User: I am looking at a 64-residue minibinder and its target, an SDR family NAD(P)-dependent oxidoreductase from Streptomyces brevispora.

Target: MPPTTWWRPSHRYGRARYRQHHQPRQHGGADRPDGGAAYSATKAALAALTRAWAAEFSPSGVRVNTIAPGPVVTAADPELIAQLGSTTLLDRPAQANEIAEVIAFLASSKASYVTGAVIPADGGRSAV

Starting design: MMYLQLIIKENGKTIIVPIPVYSDDDDDDEEELKEIVKEAVKELEKILKKNPDLEFKINVYLLN

How does the binder sit?

Expert: All structures and changes in binding here are predicted, not measured. The binder's second strand pairs with a target strand, making backbone hydrogen bonds from T14, I16 and P18 to the target's R63, N65 and I67. On one side, binder residues I16, P18 and P20 cover a hydrophobic surface that includes the target's L46, W53 and F57. On the other, L6, I8 and I15 meet the target helix carrying I103 and A107. The binder's own helix reaches the target's W7, A96 and A100.

User: Binder I19, in the second strand, rests on the target's P69. How does I19L compare with the starting design?

Expert: Its predicted affinity falls far short. L19 contacts the target's I67 and I103 instead, the pose shifts, and binder I47 loses target A96. The two side chains are the same size, so their different branching may unsettle the fit in this design. I19 stays.

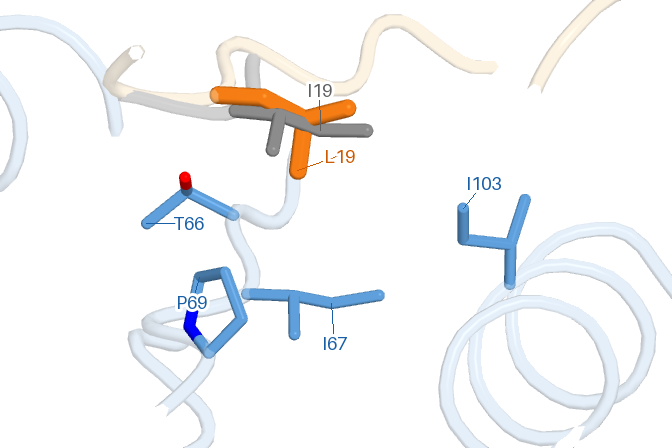
I19L near target I67, P69 and I103, with the old side chain gray, the new one orange and target residues blue. These views use one predicted model apiece and draw its polar contacts as dashes; the description keeps to bonds found in a majority of the models.

User: In the same strand, P18 touches the target's L46, W53, V64 and T66, and its backbone bonds to I67. Does P18L make a better or a worse binder?

Expert: A better one, by prediction, and it becomes the incumbent. L18 lies against the target's T50, W53 and T66 and adds a backbone hydrogen bond with N65. Proline has no backbone NH to donate, so leucine probably completes the strand pairing while supplying a nonpolar side chain. Binder Y3 and L63 also gain contacts on the target helix around L46.

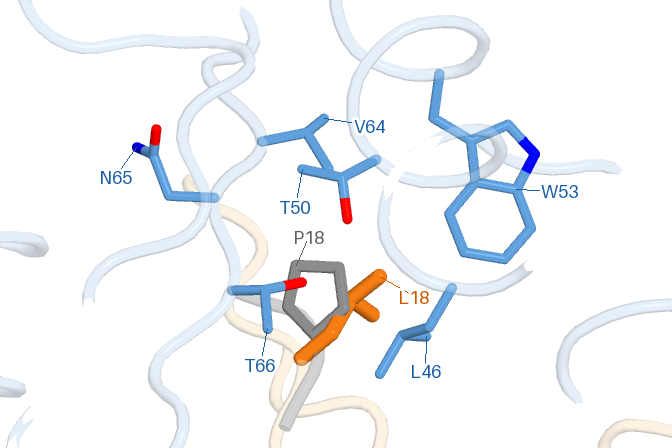
P18L among target L46, T50, W53, N65 and T66.

User: I8, in the first strand, contacts target A107, while E30 in the helix now has no stable contact. Would I8L/E30M tighten or loosen the grip?

Expert: Neither, according to the prediction. L8 only grazes the target's I103 and A107, and M30 finds no lasting partner. Both mutations may be tolerated, though opposing effects could cancel. Neither is kept.

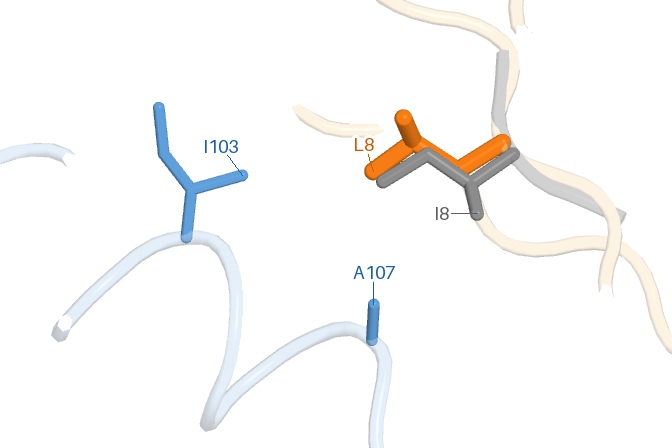
I8L beside target I103 and A107.

User: D24 sits in a binder loop without a regular target contact. Is D24N likely to harm binding?

Expert: No, it is predicted to be about neutral. N24 reaches the target's L80, but a polar amide probably gains little against leucine. The incumbent keeps D24.

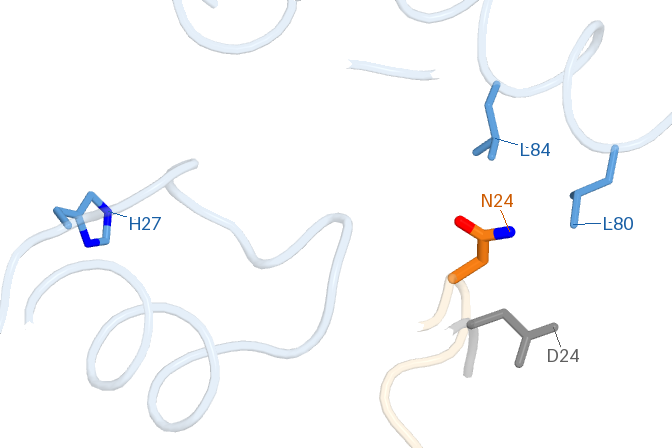
D24N with target H27, L80 and L84.

User: Binder L18 lies against the target's T50, W53 and T66. How does L18Q measure up?

Expert: It trails the incumbent in predicted affinity. Q18 keeps the backbone pairing and even hydrogen-bonds to the target's T50 and T66, while binder Y3 loses target L49. Those new bonds may not repay the cost of stripping water from an amide beside W53. A backbone NH alone seems insufficient here, and leucine stays.

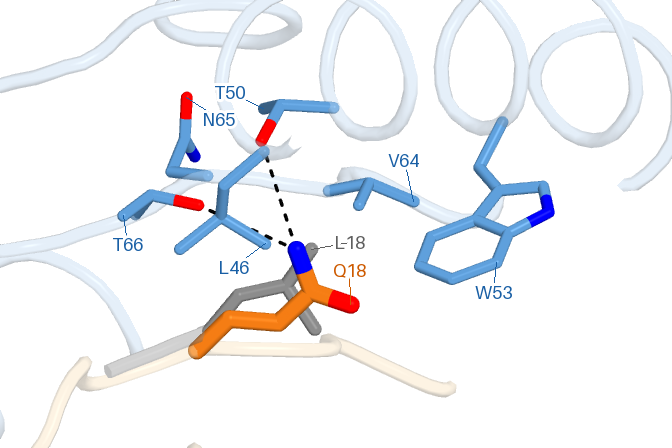
L18Q among target T50, W53, N65 and T66.

User: Y3, in the first strand, covers the target's L46 and L49. Is the binder better or worse with Y3W?

Expert: Worse, as modelled. W3 contacts target W53 instead, and binder M1 and L63 both come away from target L46. The larger ring probably displaces this end of the binder, and added contacts with target I103 do not compensate. Y3 is retained.

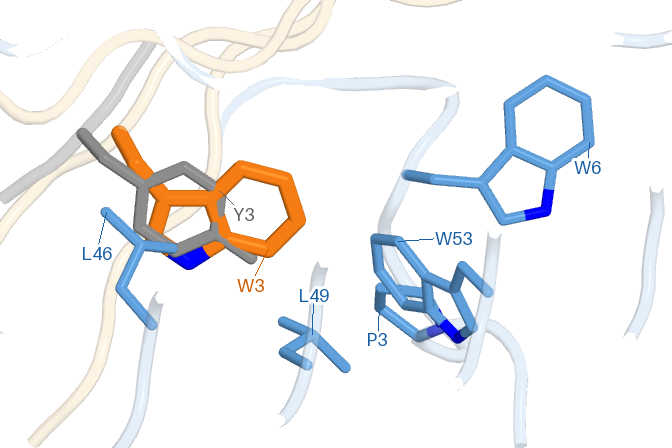
Y3W near target L46, L49 and W53.

User: E10, also in the first strand, just brushes the target's A107 and S108. What does E10V do to the grip?

Expert: It is predicted to tighten it, so V10 joins the incumbent. The valine itself only skims A107, but binder V17 gains the target's L106 as the pose adjusts. Valine favors strands and removes a charge beside a nonpolar patch, so the benefit may be indirect.

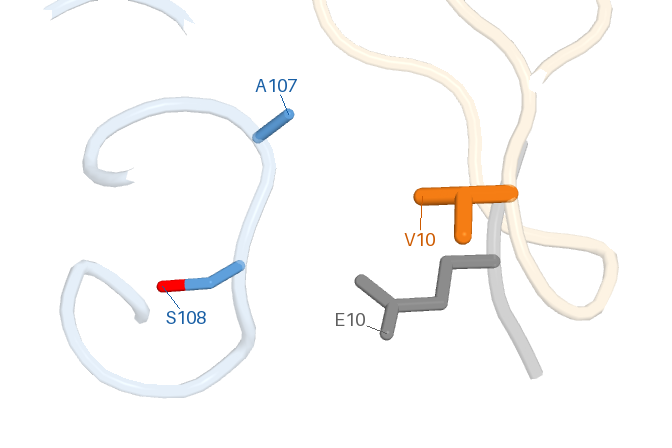
E10V beside target A107 and S108.

User: L63, in the third strand, touches the target's A45 and L46. Would L63F be harmful?

Expert: Yes, binding is expected to weaken. F63 keeps A45 but loses L46, suggesting that a rigid ring fits this helix surface less well. The mutation is dropped.

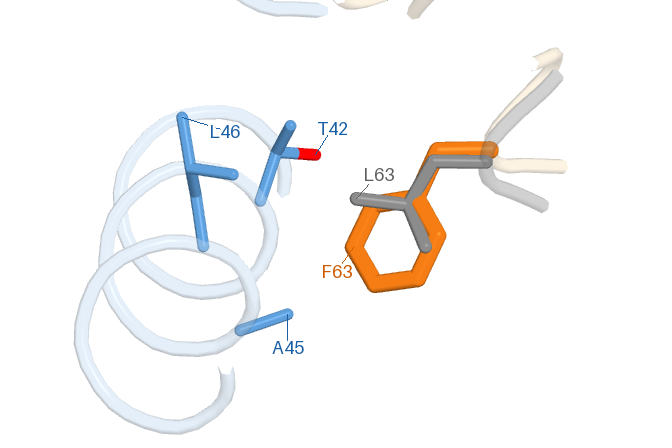
L63F near target T42, A45 and L46, with the old binder laid onto the new pose.

User: K57, in that same strand, makes no consistent target contact. Where does K57S stand against the incumbent?

Expert: It comes out ahead in predicted affinity and is carried forward. S57 has no consistent contact either, so there is no direct explanation. The binder resettles, bringing M1, I36 and E43 onto the target's A45, T74 and N97 respectively, while binder L63 leaves target A45 and L46.

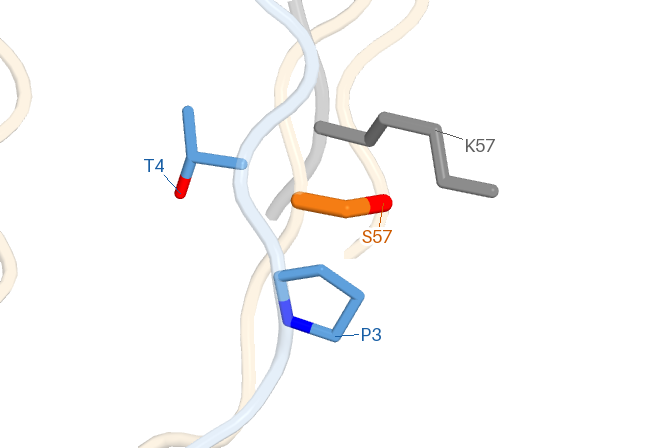
K57S with target P3 and T4, the old binder laid onto the new pose.

User: V17, in the pairing strand, touches the target's I67 and L106, and A40 in the helix grazes A96 and A100. Does V17I/A40S give a better binder or a worse one?

Expert: The prediction is a better one, and both mutations enter the incumbent. I17 keeps its partners and adds the target's I103, while S40 settles against I99. Isoleucine plausibly fills more of the hydrophobic space while preserving the branching that suits a strand. Since the mutations arrive together, neither can be given the credit.

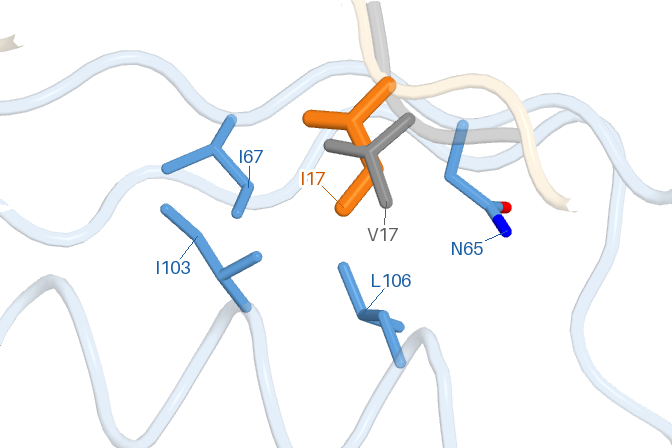
V17I among target I67, I103 and L106.

User: I47, in the binder's helix, meets the target's A100, E101 and A104. Tighter or looser with I47M?

Expert: Looser, in the model. M47 retains E101 and A104 but loses A100, and binder I16 slips off target F57. Compact isoleucine probably fits this shallow, alanine-rich surface better than flexible methionine, and it stays.

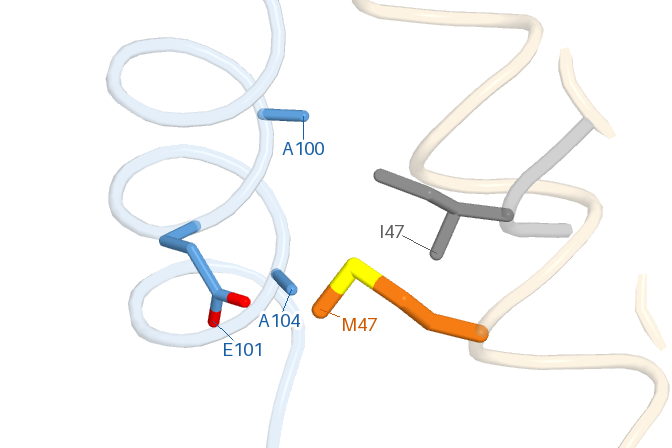
I47M against target A100, E101 and A104.

User: T14, in the second strand, leans on the target's V62. Is T14I likely to do damage?

Expert: Yes, the predicted loss is large. I14 still touches V62, but binder K38 and V60 lose target W6, and S40 loses target I99. Threonine's smaller size or hydroxyl may matter, although the local contacts do not explain so big a drop. T14 remains.

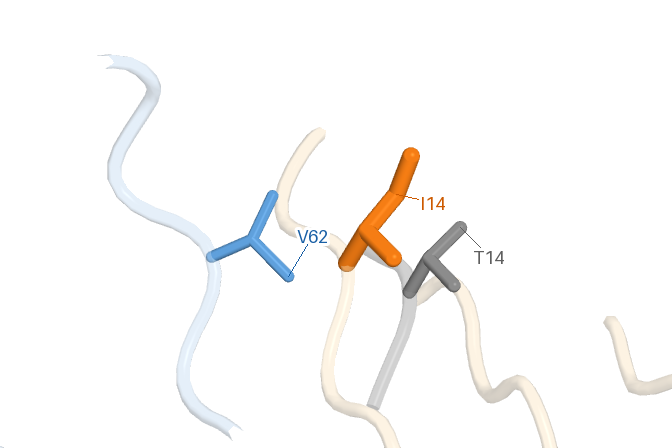
T14I beside target V62.

User: K34 is a helix residue with no persistent target contact. How does K34N compare?

Expert: Its computed affinity is below the incumbent's. N34 also lacks a partner, while binder Y3 loses the target's L49 and W53. Asparagine is a poorer helix former than lysine, which might alter how the binder sits, but that is conjecture. K34 is kept.

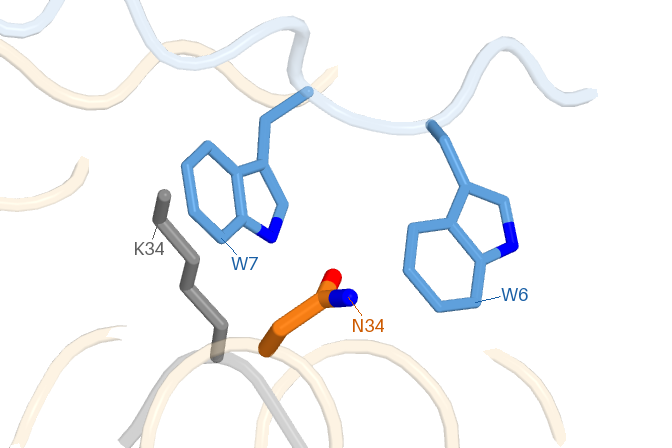
K34N with target W6 and W7, the old binder laid onto the new pose.

User: Binder I8 now only skims the target's I103 and A107. Does I8V improve the binder or worsen it?

Expert: It is predicted to be much worse, and the binder adopts a different pose, with V8 just grazing A107. Leucine appeared tolerable here alongside E30M, so side-chain bulk may help support the binder's fold or position. Such light target contacts cannot explain the loss by themselves. I8 stays.

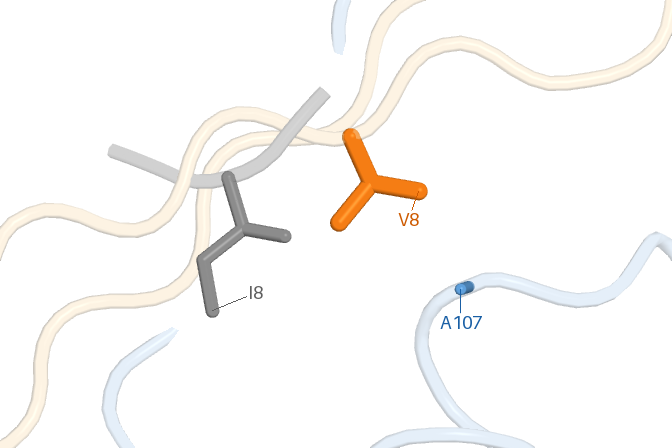
I8V near target A107, with the old binder laid onto the new pose.

User: E43, in the helix, rests against the target's A96 and N97. Would E43D strengthen or weaken its hold?

Expert: It would be expected to weaken it. D43 leaves both partners and only brushes target W6, and binder E35 and I36 lose the target's T74 and V72. The charge is unchanged, which points to aspartate's shorter reach or its poorer fit in a helix. Glutamate is retained.

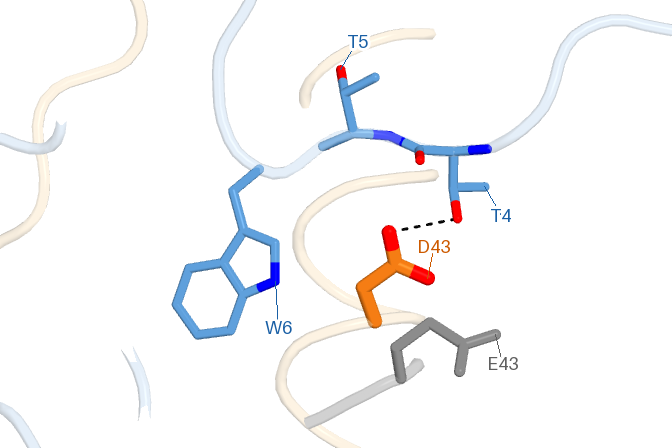
E43D with target T4, T5 and W6, the old binder laid onto the new pose.

User: K49, further along the helix, has no stable partner on the target. Is K49T harmful?

Expert: Probably not, as predicted binding stays about level. T49 has no partner either, and binder K38 and V60 lose target W6 without an evident penalty. The incumbent is unchanged.

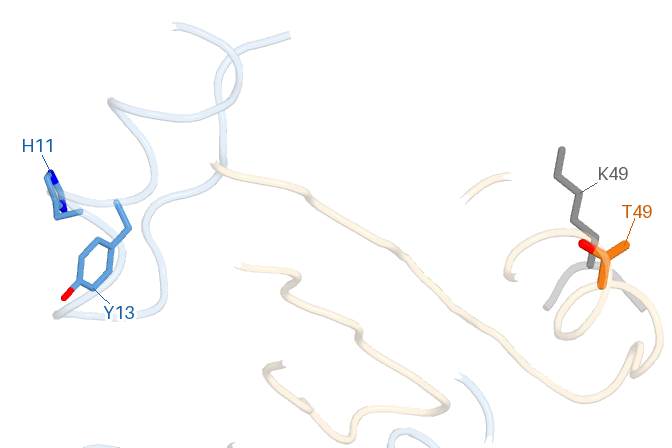
K49T with target H11 and Y13.

User: I19 still rests on the target's P69. How does I19L compare on the present incumbent?

Expert: The two match closely in predicted affinity, so I19 stays. This time L19 remains on P69, whereas in the starting design it moved to I67 and I103 with a large predicted loss. The intervening mutations may hold the strand in place, so a substitution's cost can depend on its background.

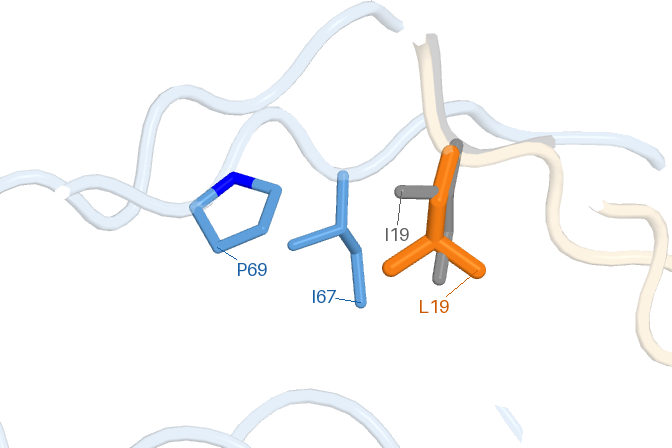
I19L beside target I67 and P69.

User: D25, in the binder's acidic loop, has no steady hold on the target. Better or worse with D25S?

Expert: Worse, by prediction, and it is not adopted. S25 lightly touches target R17, so aspartate might offer a loose attraction to that arginine. Binder K38 and V60 lose target W6, but that also happens with the neutral K49T, leaving the cause uncertain.

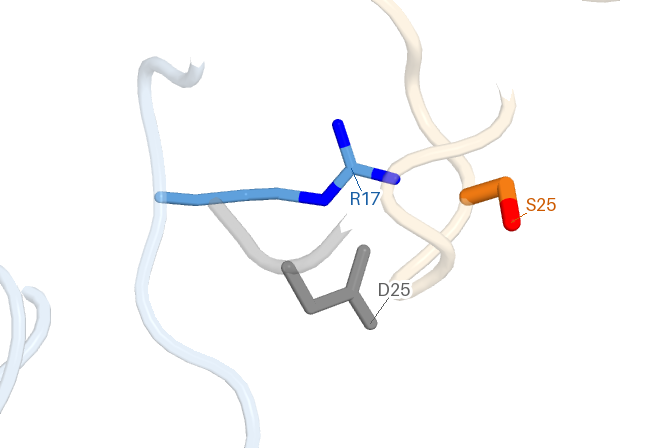
D25S near target R17, with the old binder laid onto the new pose.

User: Binder S57 has no regular target contact. Would going back with S57K tighten or loosen the grip?

Expert: The model has it loosening, with the binder in a different pose and K57 again without a partner. This agrees with the earlier trial in favoring serine, which stays, though contacts at this position explain neither result.

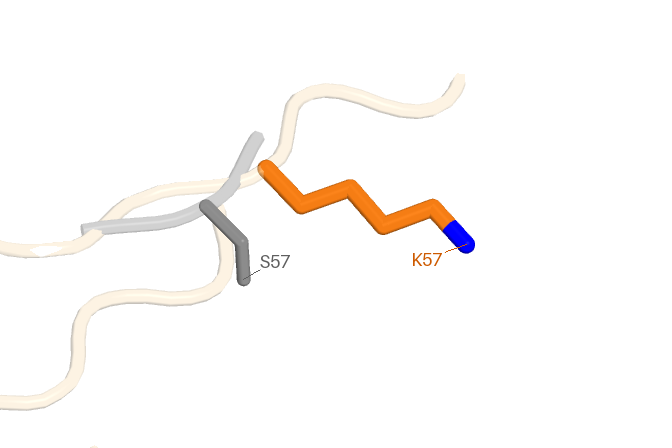
S57K, with the old binder laid onto the new pose and no target residue close enough to be drawn.

User: Which design is best overall, and what does this target want from a binder?

Expert: The best is E10V/V17I/P18L/A40S/K57S, with a confidently modelled interface and far better predicted binding than the start.

Final design: MMYLQLIIKVNGKTIIILIPVYSDDDDDDEEELKEIVKESVKELEKILKKNPDLEFSINVYLLN

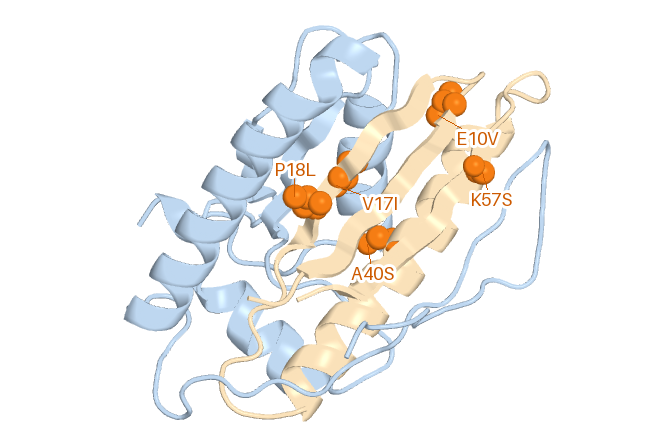
The whole final complex, with the target pale blue, the binder pale orange and side chains that differ from the start as orange spheres.

The predictions favor a binder strand that pairs with the target's R63, N65 and I67 through the backbones of positions 16 and 18, with hydrophobic side chains on both faces. Leucine at 18 does better than proline or glutamine against the target's L46, L49 and W53. Binder I16 covers target F57 and V64, and I17, adopted together with S40, meets target I67, I103 and L106.

Around that strand, they favor tyrosine at binder position 3, threonine at 14, glutamate at 43 beside target A96 and N97, and isoleucine at 47 against target A100 and A104. Isoleucine is the safer choice at 19. Positions with little or no direct contact matter too, with V10, D25, K34 and S57 each preferred over the alternative tried.

The changes to avoid, on these predictions, are proline or a polar side chain at 18, bulkier aromatics at 3 or 63, isoleucine at 14, methionine at 47, and shorter side chains at 8 or 43.